Side-chain substitutions in a minibinder against an eL8-family protein

The target is the ribosomal protein eL8/eL30/eS12/Gadd45 domain-containing protein from Clostridiales bacterium.

Target sequence: MSEKVSGLLGLAFKAGHLVPGLEMGLKLIREGKAALAVLDQNAGANTQKKVKDACNHYQVQVMLLDAGILGLACGRPGMAAGAIRPGGFAEALRKLATHPKQ

Starting binder sequence: MSDENLSIEEFVEIMLEAYKEYSEENPGSSSGGDPEARFFADVFDRFKEYRKESEGFDALKFIEYIEKEIEEGKLPFPKELIEILKKLIKKLQ

A model of the two together, with the target as the first chain:
């Protein structure tokens, strides 16, 4: 995962475009207000299933993050999941997530 | 090679560097809602739209467009951040 992804997530958080937290993220997805879901690769199996199931149902893309990246971006170690509002941040992150080096 | 080839990824790097420089002088809260970060969200959305409507991207003209928006009161912006952004974009020429 590139330094660009980490920095972009941090800026998105400070701008209010990254909404951290499983429950808050799921709420954003269910309300149709999320363009992208983000998930820590070390998130527990239940958390991963909840996010992936919601994203499949509401047709939201899931971006799997290297361990600790989301927590670092939000200043909340151990943060497992979140969602990103539509806009430039989501588009840039989506482009970076499709990079072949994944 | 030219400034009309500025990619989204390159613009992200410029934004991140400019915001990092500003933040070191003005530590913000760890919670969402930072006005300077919101400014960057607004600039980034305008960058996306500007690229779609222009046959090429001219970073200096884009900055002039942003400066005009600020002067007209449509886009609040700390002056230090725009000067840093202009410096970083000029490095790509």
């Amino acid at each position: 995962m590139s330094e660009k992804v980490s920095g972009l997530l941090g800026l998105a958080f400070k701008a209010g475009h990254l909404v951290p937290g499983l429950e808050m993220g799921l709420k954003l997805i269910r309300e149709g207000k999320a363009a992208l879901a983000v998930l820590d690769q070390n998130a527990g199996a239940n958390t991963q299933k909840k996010v992936k199931d919601a994203c499949n149902h509401y047709q939201v893309q899931v971006m799997l993050l290297d361990a600790g990246i989301l927590g670092l971006a939000c200043g909340r170690p151990g943060m497992a999941a979140g969602a990103i509002r539509p806009g430039g941040f989501a588009e840039a992150l989506r482009k970076l997530a499709t990079h072949p080096k994944q | 090679m030219s400034d009309e080839n500025l990619s989204i990824e390159e613009f992200v790097e410029i934004m991140l560097e400019a915001y990092k420089e500003y933040s070191e002088e003005n530590p913000g809260s760890s919670s969402g809602g930072d006005p300077e970060a919101r400014f960057f969200a607004d600039v980034f959305d305008r960058f996306k739209e500007y690229r779609k409507e222009s046959e090429g991207f001219d970073a200096l003209k884009f900055i002039e467009y942003i400066e005009k928006e600020i002067e007209e009161g449509k886009l609040p912006f700390p002056k230090e951040l725009i000067e840093i952004l202009k410096k970083l974009i000029k490095k790509l020429q």

All structures and outcomes described here are computed predictions, and none has been confirmed by experiment.

1. The first candidate changes binder Glu13 to Asp in helix 1, and Asp34 to Tyr and Ala37 to Leu in helix 2. Its parent, the starting design, has no reliable placement on the target, so the original contacts are unknown. Predicted binding is weaker. The candidate cannot be placed either, leaving the decline unexplained.

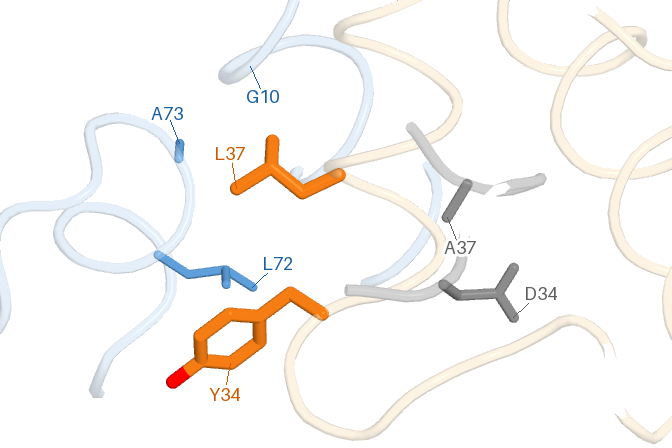
Ala37 to Leu and Asp34 to Tyr, parent overlaid on the candidate, with old side chains gray, new ones orange and target Gly10, Leu72 and Ala73 blue. Each close-up shows one of several predicted models, with close polar atoms joined by dashes; the text follows the consensus of the predictions, so the two can differ.

2. Binder Gly32 to Val, in a loop, accompanies Ala41 to Met and Asp45 to His in helix 2, all without known partners. The candidate comes out behind in the prediction. Each side chain grows, but the binding geometry is too uncertain to blame crowding.

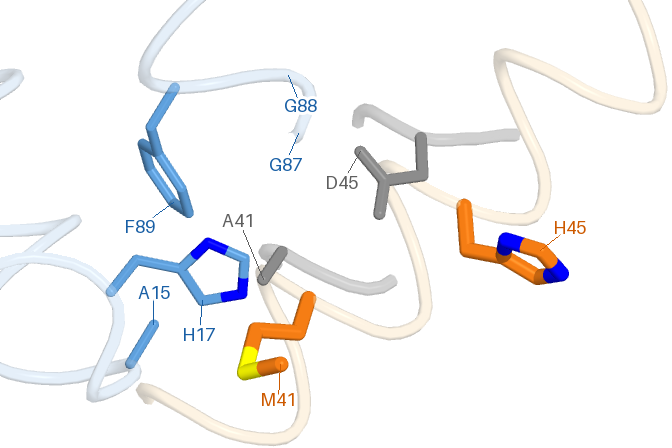
Ala41 to Met and Asp45 to His, with target Ala15, His17, Gly87, Gly88 and Phe89.

3. Val12 to Trp, Glu13 to Pro and Ala37 to Ser alter the binder's first two helices, where contacts are undefined. The modelled interaction gets weaker, still without a settled orientation. Proline may disturb helix 1, although its effect is not isolated.

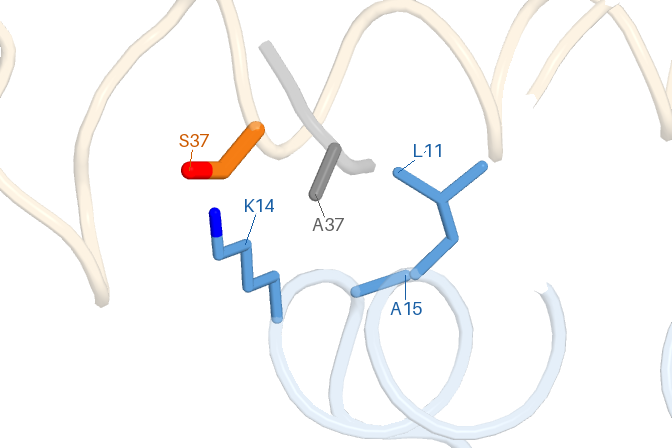
Ala37 to Ser, with target Leu11, Lys14 and Ala15.

4. The same unplaced parent receives Glu9 to Asp and Val12 to Lys in helix 1, and Arg38 to Leu in helix 2. Predicted binding weakens, and no dependable contacts emerge to suggest why.

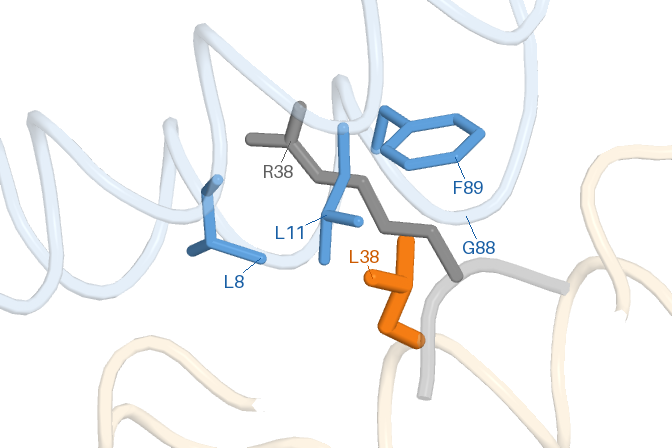
Arg38 to Leu, parent overlaid on the candidate, with target Leu8, Leu11, Gly88 and Phe89.

5. Leu16 to Ile, Tyr19 to Ala and Phe44 to Asn replace bulky helical binder residues whose partners are unresolved. This candidate falls behind in the prediction. Losing aromatic surface could harm folding or association, but its uncertain placement leaves this open.

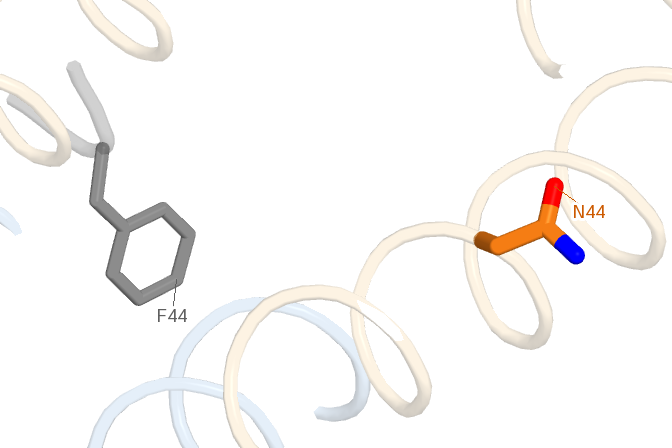
Phe44 to Asn, parent overlaid on the candidate, with no target residue near enough to draw.

6. Binder Glu9 to Asn removes a negative charge from a position with no assigned contact. The modelled interaction is weaker. Neither complex is well defined, so the case for keeping the charge is tentative.

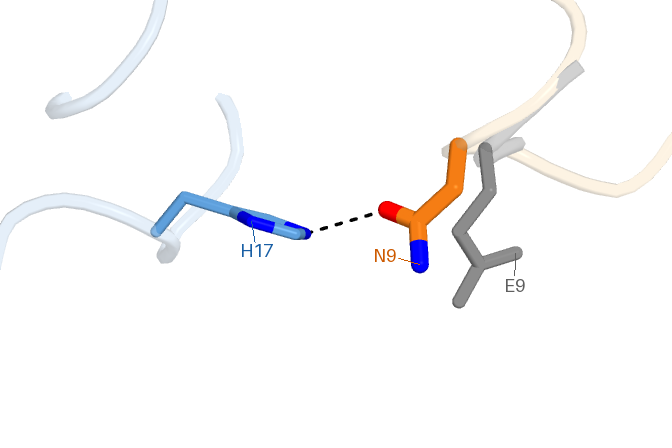
Glu9 to Asn, parent overlaid on the candidate, with target His17.

7. Val12 to Ile, Asp34 to Phe and Ala37 to Thr enlarge binder side chains that lack established partners. Predicted binding is weaker, with no trustworthy geometry to explain it. The starting design remains the parent.

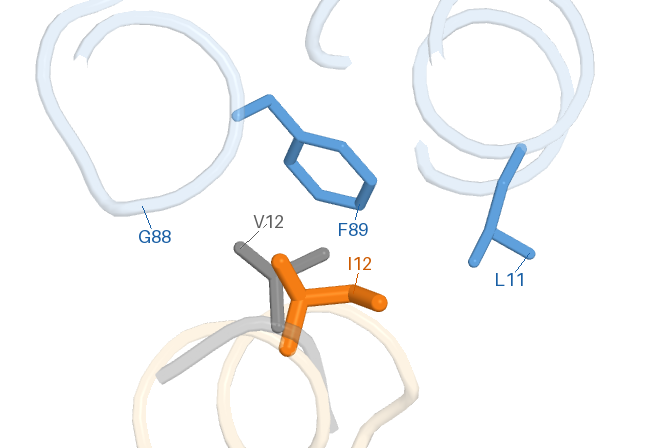
Val12 to Ile, parent overlaid on the candidate, with target Leu11, Gly88 and Phe89.

8. Binder Lys48 to Phe exchanges a charged helix 2 residue, its contacts unknown, for an aromatic one. The modelled interaction gets far stronger, and this candidate becomes the parent. The binder now has a defined orientation, with Phe48 against target Gly88, Glu91, Ala92 and Lys95. The small glycine and alanine probably leave a shallow seat for the ring, bordered by the aliphatic parts of the longer side chains.

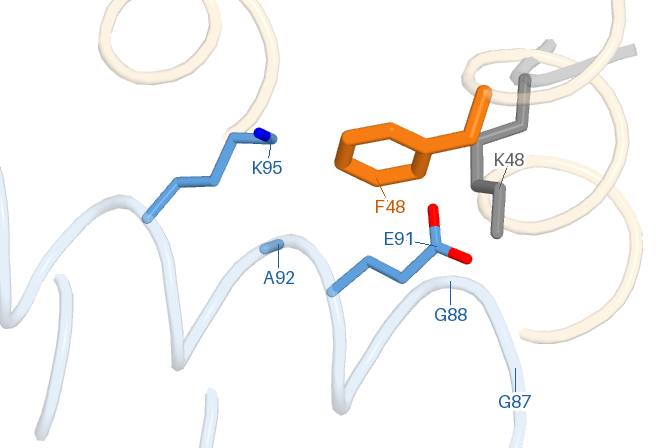
Lys48 to Phe, with target Gly87, Gly88, Glu91, Ala92 and Lys95.

9. The binder takes Asp34 to Arg, Arg38 to Lys and Phe77 to Leu. In the parent, Asp34 shares a main-chain hydrogen bond with target Lys14, Arg38 rests on target Ala15, and loop residue Phe77 has no lasting target contact. The candidate comes out ahead in the prediction, and all three substitutions are kept. Lys38 still meets Ala15, Arg34 only grazes Lys14, and Leu77 stays off the interface, so the contacts do not explain the gain.

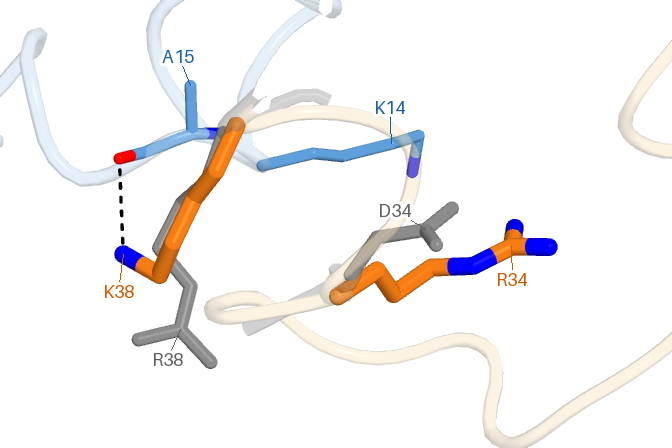
Arg38 to Lys and Asp34 to Arg, with target Lys14 and Ala15.

10. Binder Tyr19 to Trp is paired with Ala37 to Leu. The tyrosine lies against target Leu11 and Lys14, and the alanine against Lys14 and Ala15. Predicted binding is much weaker. Trp19 retains only Leu11, which Leu37 now also reaches, while binder Lys38 and Phe44 lose target Ala15 and Ala92, respectively. Extra bulk around Leu11 may lever helix 2 away, though either substitution could be responsible.

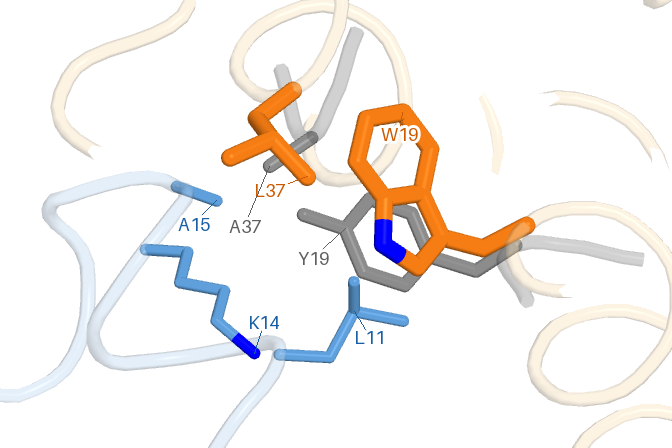
Ala37 to Leu and Tyr19 to Trp, with target Leu11, Lys14 and Ala15.

11. Phe40 to Met and Glu53 to Lys in binder helix 2 join Leu88 to Val in helix 4. Only Phe40 consistently touches the target, at Leu11. The modelled interaction strengthens, and the set is carried forward. Met40 keeps that contact, binder Ile8 gains target Ala92, and binder Arg34 settles against target Lys14. Flexible methionine may let the helices seat more closely, but the other substitutions could contribute.

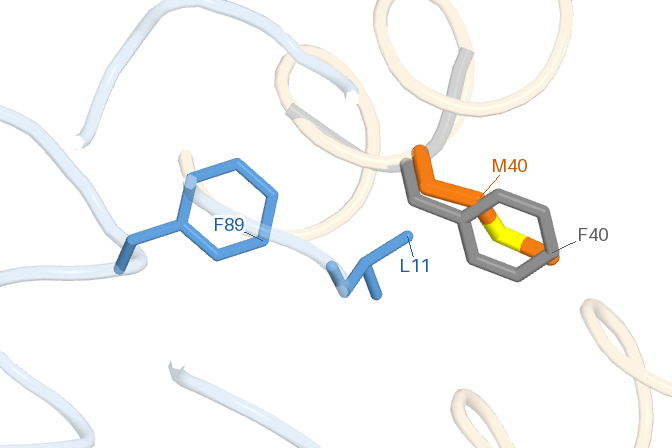
Phe40 to Met, with target Leu11 and Phe89.

12. This candidate combines binder Glu9 to Met, Ala41 to Asn and Phe48 to His. On the target, Glu9 touches Leu96, Ala41 touches Phe89, and Phe48 covers Gly88, Glu91 and Ala92. The prediction puts it far behind the parent. Met9 adds target Met1 and Lys4, and Asn41 hydrogen-bonds to the backbone of Gly88 and Phe89. His48 bonds to the backbone of Gly88 and Ala92 and reaches target Lys95, while binder Arg34 loses its packing against target Lys14. The new bonds may not repay the cost of burying polar groups, although no substitution is isolated.

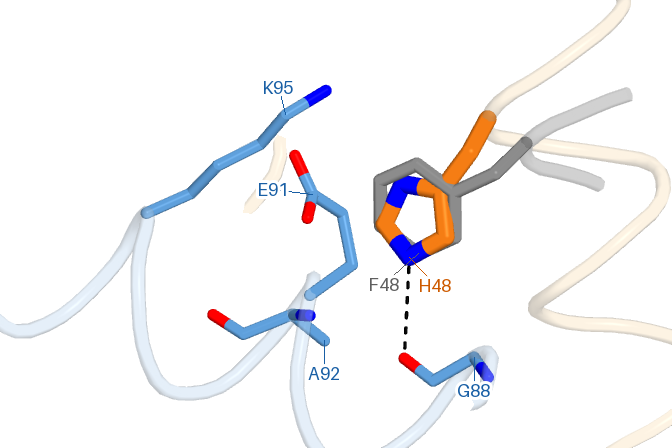
Phe48 to His, with target Gly88, Glu91, Ala92 and Lys95.

13. Lys38 to Arg and Phe48 to Lys restore two starting binder residues. Lys38 contacts target Ala15, and Phe48 sits on target Gly88, Glu91 and Ala92. Predicted binding becomes far weaker, and the binder loses its defined orientation. Because candidate 8 is well placed with Arg38, removal of the ring is the likelier cause.

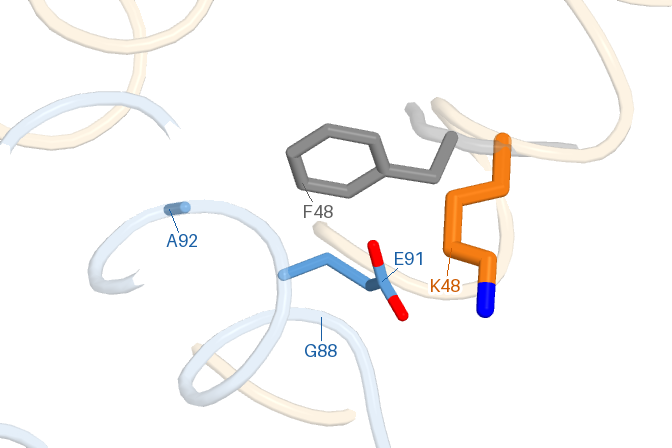
Phe48 to Lys, candidate overlaid on the parent, with target Gly88, Glu91 and Ala92.

14. Binder Glu9 to Lys reverses the charge of a side chain resting on target Leu96. The modelled interaction gets weaker. Lys9 keeps Leu96 and also meets target Lys4, where like charges may repel. A preference for an acid here would also fit the earlier Asn and Met candidates, while the Asp candidate carries too many changes to judge.

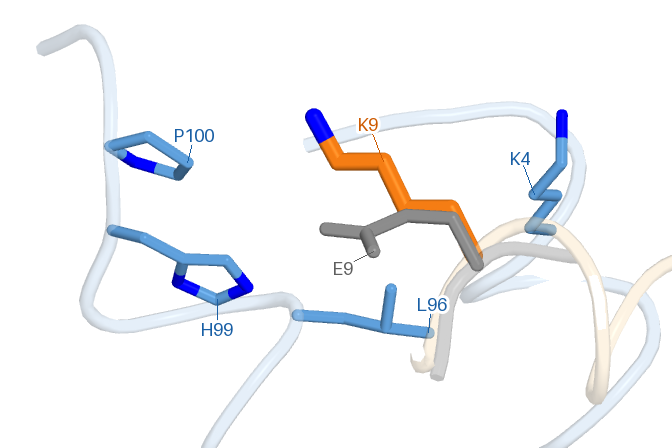
Glu9 to Lys, with target Lys4, Leu96, His99 and Pro100.

15. Tyr22 to Phe in helix 1 and Pro35 to Gln in helix 2 alter binder residues without persistent target contacts. Predicted binding is stronger, making this candidate the parent. Neither new residue joins the interface, but binder Gly32 gains a backbone hydrogen bond to target Lys14, while binder Glu9 and Tyr19 lose target Leu96 and Lys14, respectively. The benefit is probably indirect, perhaps through rearrangement of the loop between the helices.

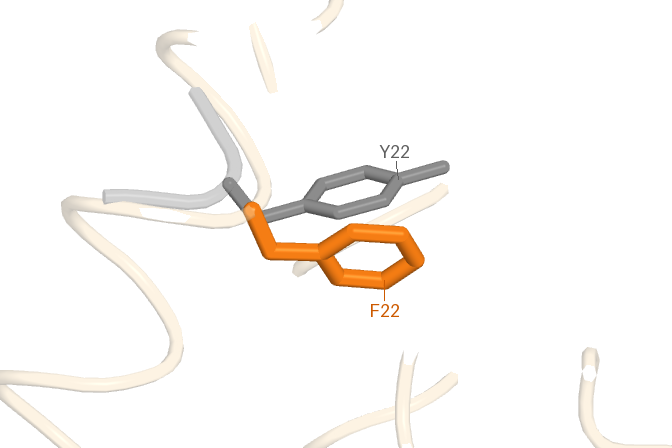
Tyr22 to Phe, with no target residue near enough to draw.

16. Binder Glu10 to Phe replaces a helix 1 residue that does not regularly meet the target. The modelled interaction is essentially unchanged, and the parent is retained. The ring finds no steady partner, which probably explains its lack of effect.

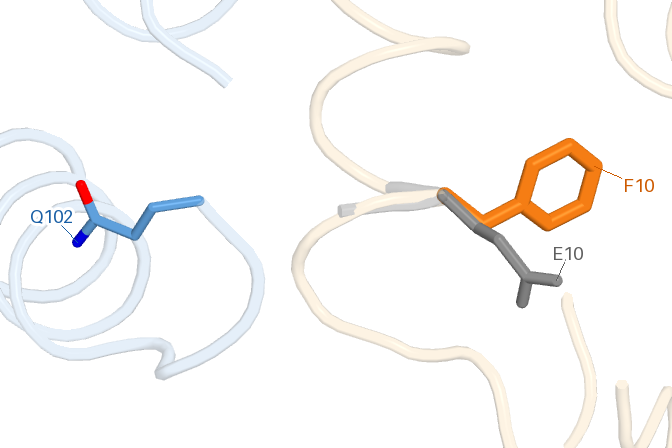
Glu10 to Phe, with target Gln102.

17. Tyr50 to Leu in helix 2 and Ile84 to Val in helix 4 shrink binder residues outside the interface. The candidate comes out about level in the prediction and is not adopted. Neither replacement engages the target, and the fold apparently tolerates the pair.

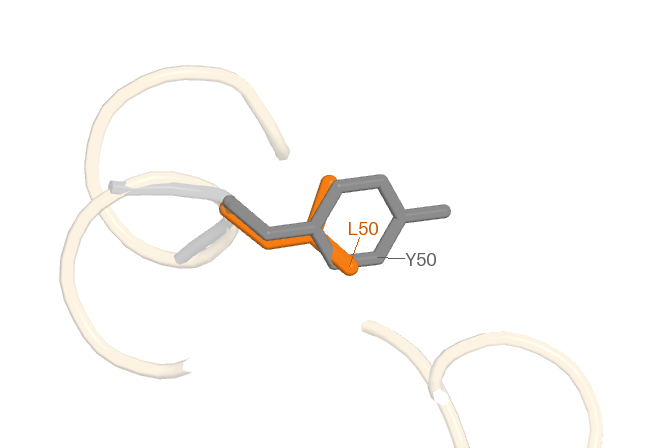
Tyr50 to Leu, with no target residue near enough to draw.

18. Binder Ala37 to Glu, Ala41 to Leu and Phe48 to His are made together. On the target, Ala37 touches Lys14 and Ala15, Ala41 touches Phe89, and Phe48 covers Gly88, Glu91 and Ala92. Predicted binding is much weaker, and the binder can no longer be placed reliably. Crowding at the alanine sites and a more polar ring are plausible but inseparable causes.

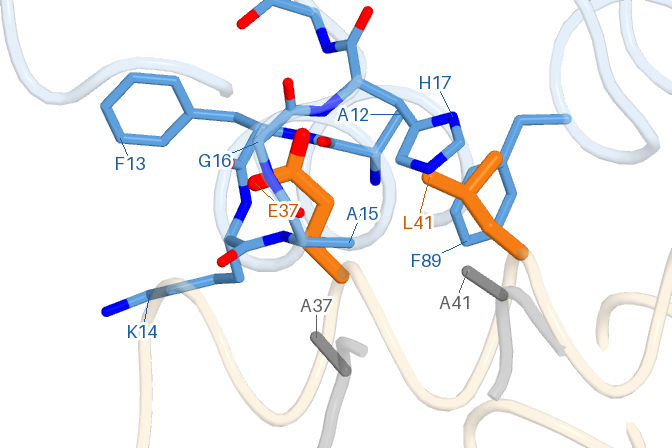
Ala37 to Glu and Ala41 to Leu, candidate overlaid on the parent, with target residues including Lys14, Ala15, His17 and Phe89.

The best design is candidate 15, far ahead of the start in the prediction and with a confidently modelled interface. It accumulates the substitutions of candidates 8, 9, 11 and 15.

Final binder sequence: MSDENLSIEEFVEIMLEAYKEFSEENPGSSSGGRQEAKFMADVFDRFFEYRKKSEGFDALKFIEYIEKEIEEGKLPLPKELIEILKKVIKKLQ

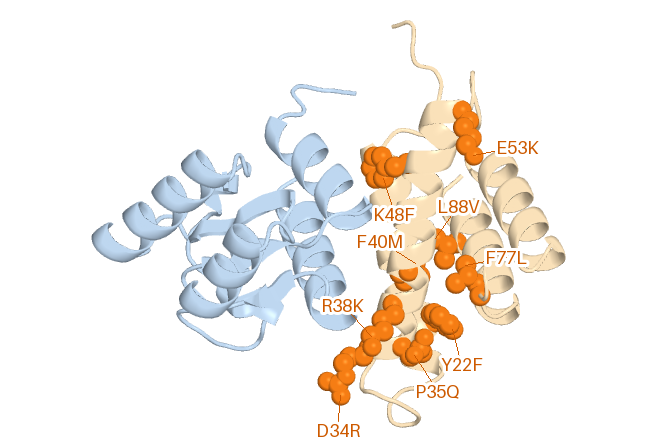
The final complex, with the target pale blue, the binder pale orange and side chains that differ from the start as orange spheres.

The predictions favor two binder helices presenting a largely nonpolar face. The clearest preference is for phenylalanine at position 48, over target Gly88, Glu91 and Ala92. Beside it, binder Phe44 covers target Leu8, Gly88, Phe89 and Ala92, and binder Asp45 hydrogen-bonds to the Gly88 backbone. Binder Leu16, Tyr19 and Met40 surround target Leu11, while aliphatic Ile8 meets target Ala92 and Lys95, and Val12 meets target Lys4, Leu8 and Leu96. At the edge, binder Gly32 and Lys38 engage target Lys14 and Ala15, respectively. These supporting roles rest on modelled contacts rather than isolated substitutions.

Combined substitutions suggest keeping binder positions 37 and 41 small, as alanines facing target Ala15 and Phe89. The predictions disfavor lysine at binder position 9 and, with less direct evidence for histidine, either lysine or histidine at 48. They also argue against added bulk around target Leu11, and against trading nonpolar packing for extra hydrogen bonds.